# Substitutions in a nanobody modelled against a bacterial Fido domain-containing protein

Target, a bacterial Fido domain-containing protein (possibly one domain of it): MTWYPDINDLKSYFLILKTRYPDLEKEHLIGDKEQELEGIIDNLQYGLPMEQLDFWLKTVRFLRDLISSHPYTEGNHRLAYISTQIFLRKNGYLLELPEEEAEKFTRLVGDKLAEGNIIRNFKLIAKWLKSKCKK

Starting binder, a nanobody (VHH) of 118 residues: QVKLEESGGGLVQAGGSLRLSCAASGRTISDYNMGWFRQTPGKERELVAAISWDGSITHYADSVKGRFTISRDNAKSTVYLQMNSLKPEDTAVYYCAAQGTKPPGFYWGPGTQVTVSS

The predicted pose of the binder on its target:
């Protein structure tokens, strides 16, 4: 049975980020983005089956959607990474990247999944992510 | 933002039929995959039927195959669920859902009650 976050989980993750990163102290959820954030979370759990997304493709879409939605005033790449890391951990997969590599990864996701040829890039990134996770 | 509203729910006898409609406003549904979910108290929402943005692919829960039909009319921004041979176990709140990519996310209607009496 797959574990899924709710919006309160993500809000808690951002609070953790604020204690770790002084530059985020004054940052907050953008008011008209809350419904969009709820939708991204629901899409992770309830996404429709005609897309035929496996666990890893769903994970990469979740990461991409958080980055592209930009729900907070700042810190969205760090939120996307920590949210993905916790989602994976709660489902039995350990993702540990050095901070520099994690930043490069989230930037790659934002860049390569926003442009053409997106389906092939999506699959390549999902395969890479799976290869970086330990049981 | 897409806004969804279901209609057509109500009370029906077992063996009967109902047609649910889901009207979209704010944006057209032509780029959205659409679905119907249902929920009983104390349970999570379960997928009933789904249809791709262009209508080329449909999907049904095993419990409704052969009895329910999902369809869409993109010109009217509306999705339908034709429910035939209804059973008491089909009693639930039925939710229309839209799966979008721009903006990303998943959007719900407020739901419509379907009650099937024995």
């Amino acid at each position: 049975m797959t574990w899924y976050p709710d919006i309160n989980d993500l809000k808690s993750y951002f609070l953790i980020l604020k204690t770790r990163y002084p530059d985020l102290e004054k940052e907050h959820l953008i008011g008209d983005k809350e419904q969009e954030l709820e939708g991204i979370i629901d899409n992770l759990q309830y996404g429709l089956p005609m897309e035929q997304l496996d666990f890893w493709l769903k994970t990469v879409r979740f990461l991409r959607d958080l980055i592209s939605s930009h729900p907070y005033t700042e810190g969205n790449h760090r939120l996307a990474y920590i949210s993905t890391q916790i989602f994976l951990r709660k489902n039995g997969y350990l993702l540990e990247l050095p901070e520099e590599e994690a930043e490069k990864f989230t930037r790659l996701v934002g860049d390569k999944l926003a442009e053409g040829n997106i389906i092939r890039n999506f699959k390549l990134i999902a395969k890479w992510l799976k290869s970086k996770c330990k049981k | 933002q897409v806004k969804l509203e279901e209609s057509g729910g109500g009370l029906v006898q077992a063996g009967g039929s109902l047609r649910l409609s889901c009207a979209a406003s704010g944006r057209t549904i032509s780029d959205y995959n659409m679905g119907w979910f249902r929920q009983t108290p104390g349970k999570e929402r379960e997928l009933v039927a789904a249809i791709s943005w262009d209508g080329s692919i449909t999907h049904y829960a095993d419990s409704v195959k052969g009895r329910f039909t999902i369809s869409r009319d993109n010109a009217k921004s509306t999705v339908y669920l034709q429910m035939n041979s209804l059973k008491p176990e089909d009693t639930a709140v039925y939710y229309c859902a839209a799966q979008g990519t721009k903006p990303p996310g998943f959007y719900w209607g407020p739901g419509t009650q379907v009650t099937v009496s024995s």

The site on the target is mostly helical. It runs from Gln35 to Glu51, with Gly47 and Leu48 in a loop, and takes in nearby helical residues such as Arg61 and Asp65. Target Tyr46, Leu48, Pro49 and Met50 form a nonpolar stretch, flanked in sequence by the polar Asp42, Asn43 and Glu51. The starting nanobody meets this surface with all three CDRs and several framework residues.

All structures and outcomes here are computed, and none is measured in an experiment. Numbering is sequential along each chain and follows no antibody scheme. Each step makes one substitution in the running best and is compared with it.

## Step 1: S52H

Binder Ser52, in CDR2, only grazes target Met50. With histidine in its place, the design underperforms in silico, and the starting sequence remains the running best.

His52 does make fuller contact with Met50, but this brings no benefit. A bulky, polar ring may be awkward beside a methionine that binder Asn33, Ala50 and Ile57 already surround.

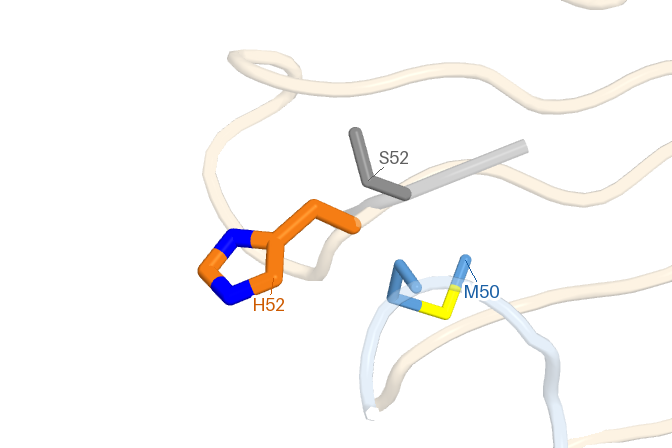
S52H beside target Met50, with the old side chain in gray, the new one in orange and the target in blue. Here and below, any dashes link polar atoms that lie close in one sampled model; the text goes by what most predictions agree on, which may be fewer bonds.

## Step 2: G105Q

Binder Gly105 lies in CDR3, in marginal contact with target Gly39, Ile40 and Asn43. Glutamine here is predicted to weaken binding and is not kept.

Gln105 only brushes target Gly39. Binder Pro103 and Pro104 gain contacts with target Glu36 and Ser69, respectively, but two hydrogen bonds disappear: binder Gln99 to target Glu51, and the backbone bond from binder Phe106 to target Gly39. Binder Ala50 also loses target Met50. Glycine probably lets the loop lie close to the helix in a shape that a long side chain disturbs.

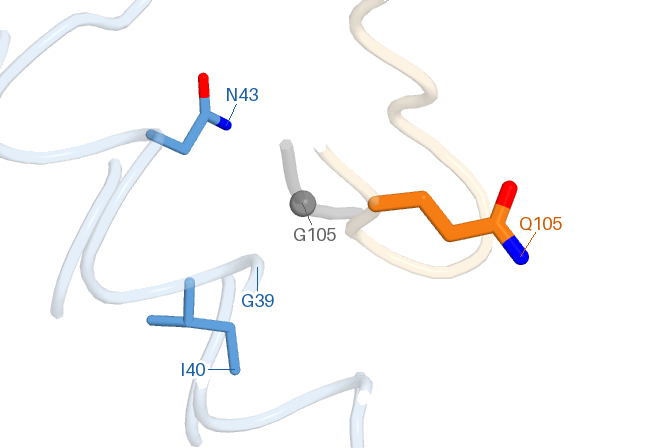
G105Q with target Gly39, Ile40 and Asn43.

## Step 3: I51V

Binder Ile51, in CDR2, has only a glancing contact with target Met50. Shortening it to valine leaves predicted binding about the same, so the running best stands.

Val51 is just as peripheral, and binder Gln99 adds a contact with target Asn43. Both side chains are branched and hydrophobic, and the interface seems indifferent to the missing methyl group.

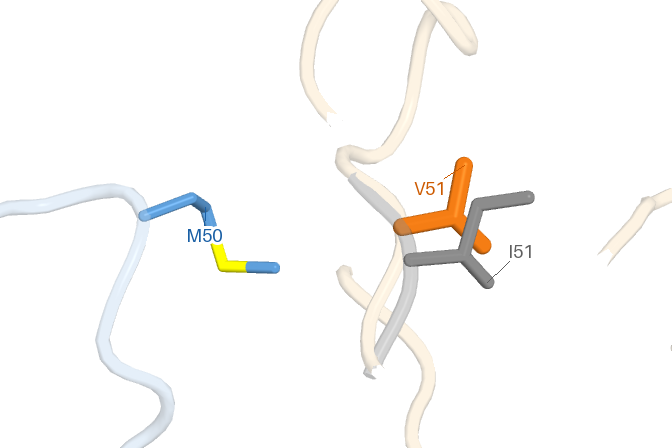
I51V near target Met50.

## Step 4: F106W

Binder Phe106, in CDR3, rests against target Gly39, Asp42, Asn43, Tyr46 and Leu48, and its backbone hydrogen-bonds to that of Gly39. The tryptophan variant underperforms by a large margin in silico and is dropped.

The prediction gives no reliable placement for Trp106, so its contacts cannot be interpreted. One plausible reading is that the double ring is too large for the space among these target residues.

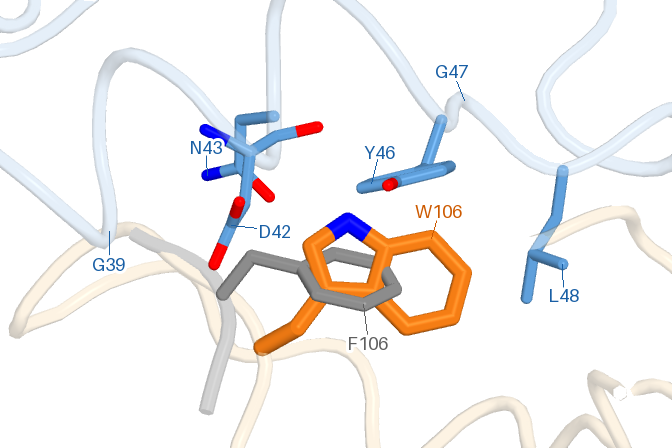
F106W with target Gly39, Asp42, Asn43, Tyr46, Gly47 and Leu48.

## Step 5: A50Y

The methyl group of binder Ala50, in CDR2, touches target Leu48 and Met50. Replacing it with tyrosine weakens predicted binding, and alanine stays.

Tyr50 keeps Leu48 but not Met50. Binder Asn33 and Ile57 also lose target Met50, and binder Phe37 loses target Leu48. New contacts, from binder Arg45 to target Tyr46 and from binder Pro103 to target Glu36, do not compensate. The ring likely acts as a wedge, holding the target's nonpolar stretch away from the surrounding binder residues.

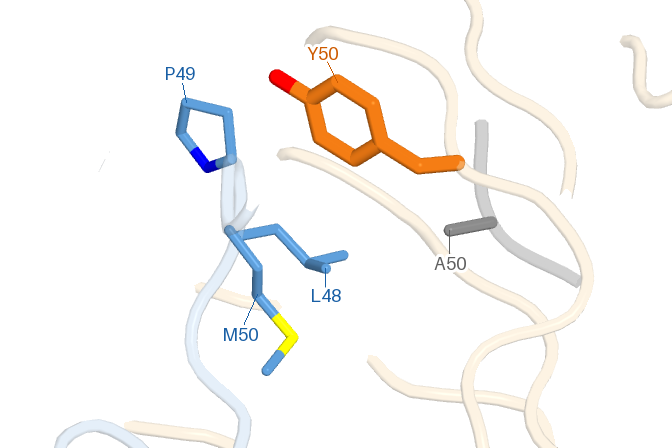
A50Y with target Leu48, Pro49 and Met50.

## Step 6: F106S

Serine now replaces binder Phe106, the ring that spans target Gly39, Asp42, Asn43, Tyr46 and Leu48. Predicted binding falls sharply, and the running best is unchanged.

Ser106 touches target Asp42 and hydrogen-bonds to Asn43, but it gives up Gly39, Tyr46 and Leu48. Binder Gln99 loses its hydrogen bonds to target Asn43 and Glu51, and binder Ala50 loses target Met50, while binder Pro103 and Pro104 pick up target Glu36 and Ser69. A small hydroxyl side chain seems a poor trade for nonpolar bulk. With the tryptophan result, this suggests a hydrophobic space of limited size.

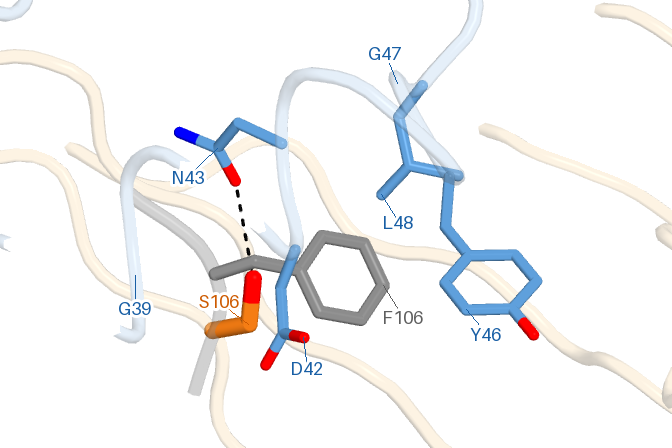
F106S with target Gly39, Asp42, Asn43, Tyr46, Gly47 and Leu48.

## Step 7: G35P

Binder Gly35, at the end of CDR1, lies just within reach of target Leu48. The design with proline here underperforms in silico and is set aside.

Pro35 sits against Leu48, but binder Phe37 loses that same leucine and binder Asn33 loses target Met50. The new contact thus appears to displace existing ones. Proline also lacks a backbone NH and may distort the strand that carries these binder residues.

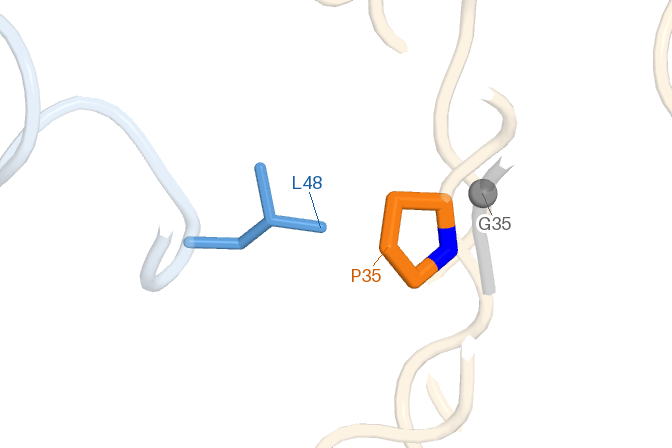
G35P beside target Leu48.

## Step 8: Q99K

Binder Gln99, in CDR3, hydrogen-bonds to target Asn43 and Glu51 and leans on Leu48. Lysine is predicted to weaken binding greatly, so glutamine is retained.

Lys99 touches Asn43 and forms a salt bridge with Glu51, but its positive charge also comes close to target Arg61. Binder Phe37, Ala50 and Phe106 lose contact with target Tyr46, Leu48 and Gly39, respectively, while binder Pro103 gains target Glu36. Repulsion from Arg61 may offset the salt bridge. A neutral amide, able both to donate and to accept hydrogen bonds, probably suits this mix of charges better.

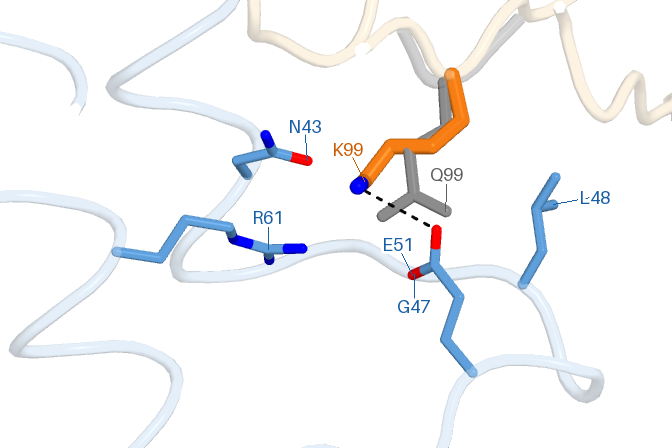
Q99K with target Asn43, Gly47, Leu48, Glu51 and Arg61.

## Step 9: N33E

Binder Asn33, in CDR1, lies against target Met50. Changing it to glutamate gives a design that underperforms in silico and is not carried forward.

Glu33 still touches Met50, and binder Ser52 now does too, but binder Ala50 lets go of it. Binder Gln99 trades its hydrogen bond with target Glu51 for one with the backbone of target Leu48 and adds a contact with target Asn43. The backbone bond between binder Phe106 and target Gly39 is lost. An extra negative charge in the neighborhood of Glu51 may be what unsettles this network.

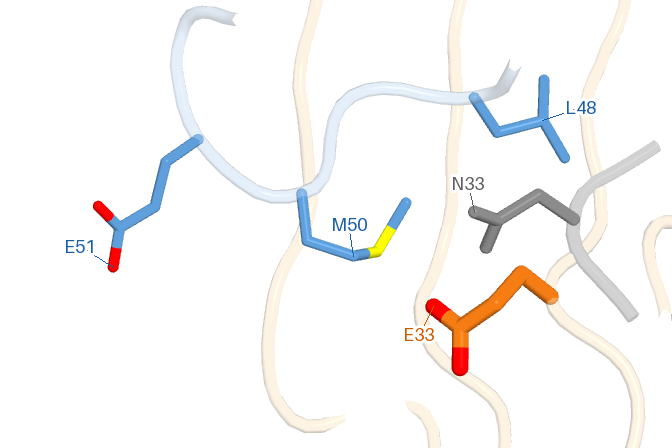
N33E with target Leu48, Met50 and Glu51.

## Step 10: S52G

Binder Ser52, with its faint contact to target Met50, is next changed to glycine. The variant performs about as well as the running best in silico, and serine stays.

Gly52 is equally marginal to Met50. The serine hydroxyl therefore seems to contribute little. Taken with the histidine result, the position appears to tolerate losing a side chain better than gaining a large one.

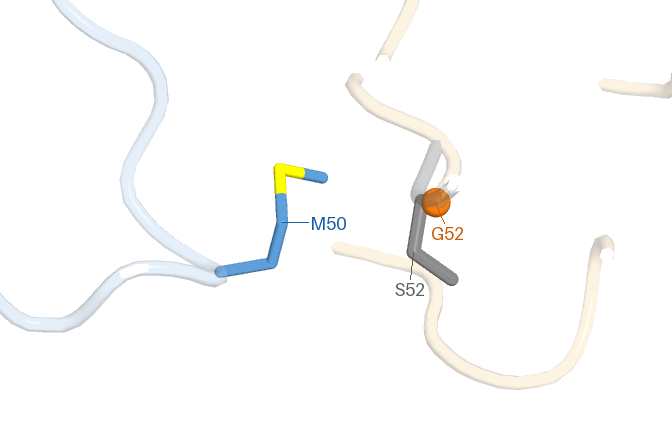
S52G beside target Met50.

## Step 11: P103H

Binder Pro103, in CDR3, only skims target Glu36. With histidine here, the design outperforms the starting sequence in silico and becomes the running best.

His103 makes no consistent contact with the target. Binder Phe106 even loses its backbone hydrogen bond to target Gly39 and its contact with target Leu48, so the contacts do not explain the gain. Removing one of two consecutive prolines may let the loop settle more comfortably.

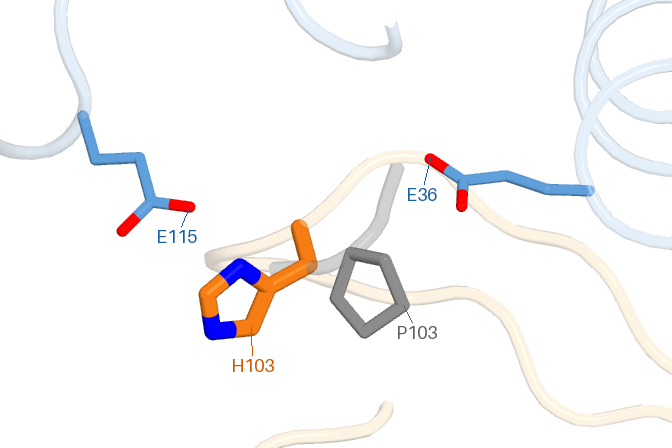
P103H with target Glu36 and Glu115.

## Step 12: H103N

Binder His103, which has no lasting partner on the target, is changed to asparagine. Predicted binding is essentially unchanged, and the running best keeps histidine.

Asn103 likewise finds no stable contact. Since two different polar side chains do about equally well, the earlier gain more likely comes from losing proline than from anything specific to histidine.

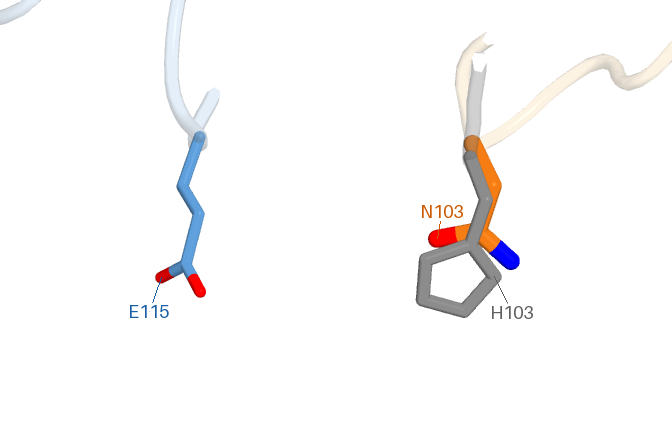
H103N with target Glu115.

## Step 13: F106L

In the running best, which carries P103H, binder Phe106 contacts target Gly39, Asn43 and Tyr46. Leucine at this position is predicted to strengthen binding, and P103H/F106L becomes the running best.

Leu106 lies against target Asn43, Tyr46 and Leu48 and restores the backbone hydrogen bond to Gly39. Binder Gln1, Gln99 and Pro104 gain contacts with target Gln35, Glu51 and Glu36, respectively. Leucine probably supplies the nonpolar surface that serine lacks, in a more compact and adaptable shape than either aromatic ring. Serine and tryptophan are tested only with Pro103, however, and leucine only with His103.

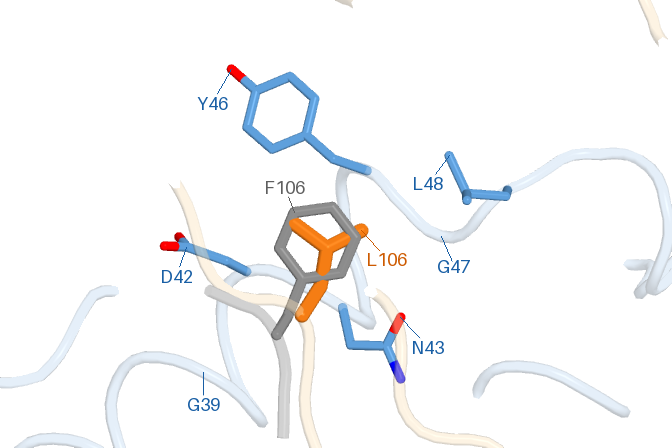
F106L with target Gly39, Asp42, Asn43, Tyr46, Gly47 and Leu48.

## Step 14: Y107F

Binder Tyr107, in CDR3, lies along target Gln35, Glu36 and Gly39. Phenylalanine makes no appreciable difference in silico, so tyrosine is kept.

Phe107 touches the same residues. The ring, resting on the helix where glycine leaves an opening, appears to matter more than the hydroxyl.

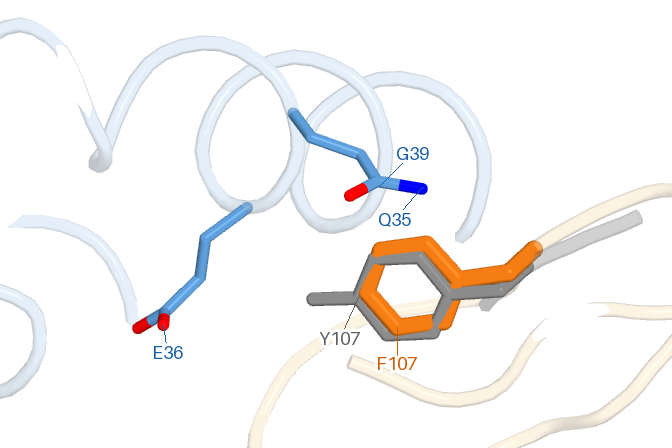
Y107F with target Gln35, Glu36 and Gly39.

## Step 15: Y107D

Aspartate replaces binder Tyr107 and its ring against target Gln35, Glu36 and Gly39. This design underperforms severely in silico, leaving the running best as it is.

Asp107 holds no consistent contact with the target. Binder Gln99 loses target Glu51 altogether, and binder Leu106 loses target Leu48 while gaining target Asp42. The likely causes are the missing ring and a negative charge near target Glu36, though this substitution cannot separate the two.

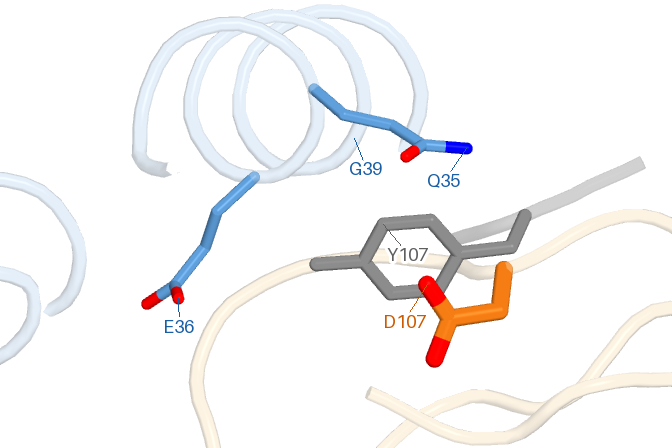
Y107D with target Gln35, Glu36 and Gly39.

## The final design

The best design overall carries P103H/F106L: QVKLEESGGGLVQAGGSLRLSCAASGRTISDYNMGWFRQTPGKERELVAAISWDGSITHYADSVKGRFTISRDNAKSTVYLQMNSLKPEDTAVYYCAAQGTKHPGLYWGPGTQVTVSS

It far outperforms the starting nanobody in silico, and its interface is predicted with confidence.

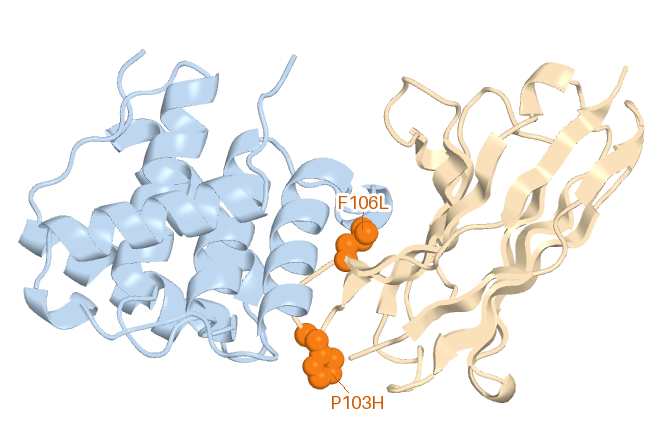
The whole final complex, with the target in pale blue, the binder in pale orange and the side chains that differ from the start as orange spheres.

## What the predictions favor against this target

Along the target helix from Gln35 to Asn43, the predictions favor a close-lying CDR3. Binder position 106 does best with a medium-sized hydrophobic residue, leucine, reaching target Tyr46 and Leu48. Position 107 suits an aromatic ring, either tyrosine or phenylalanine. Position 99 favors neutral glutamine bridging target Asn43 and Glu51, and its hydrogen bond to Glu51 is lost in several underperforming designs. Glycine is preferred to glutamine at 105, and histidine or asparagine to proline at 103.

Around target Tyr46 to Met50, the predictions favor small binder residues at 35, 50 and 52, and neutral asparagine at 33. These seem to leave room for binder Phe37, Leu47, Ile57 and His59 to meet the nonpolar stretch. Those residues are never varied, nor are binder Pro104, which touches target Glu36, Ile40 and Asp65, and binder Trp108, which hydrogen-bonds to target Asp42.

The predictions disfavor added bulk at binder positions 35, 50, 52 and 105, a residue as large as tryptophan or as small and polar as serine at 106, a positive charge at 99, and negative charges at 33 and 107. A new contact or salt bridge is not enough to improve predicted binding, and it often comes at the expense of the contacts around it.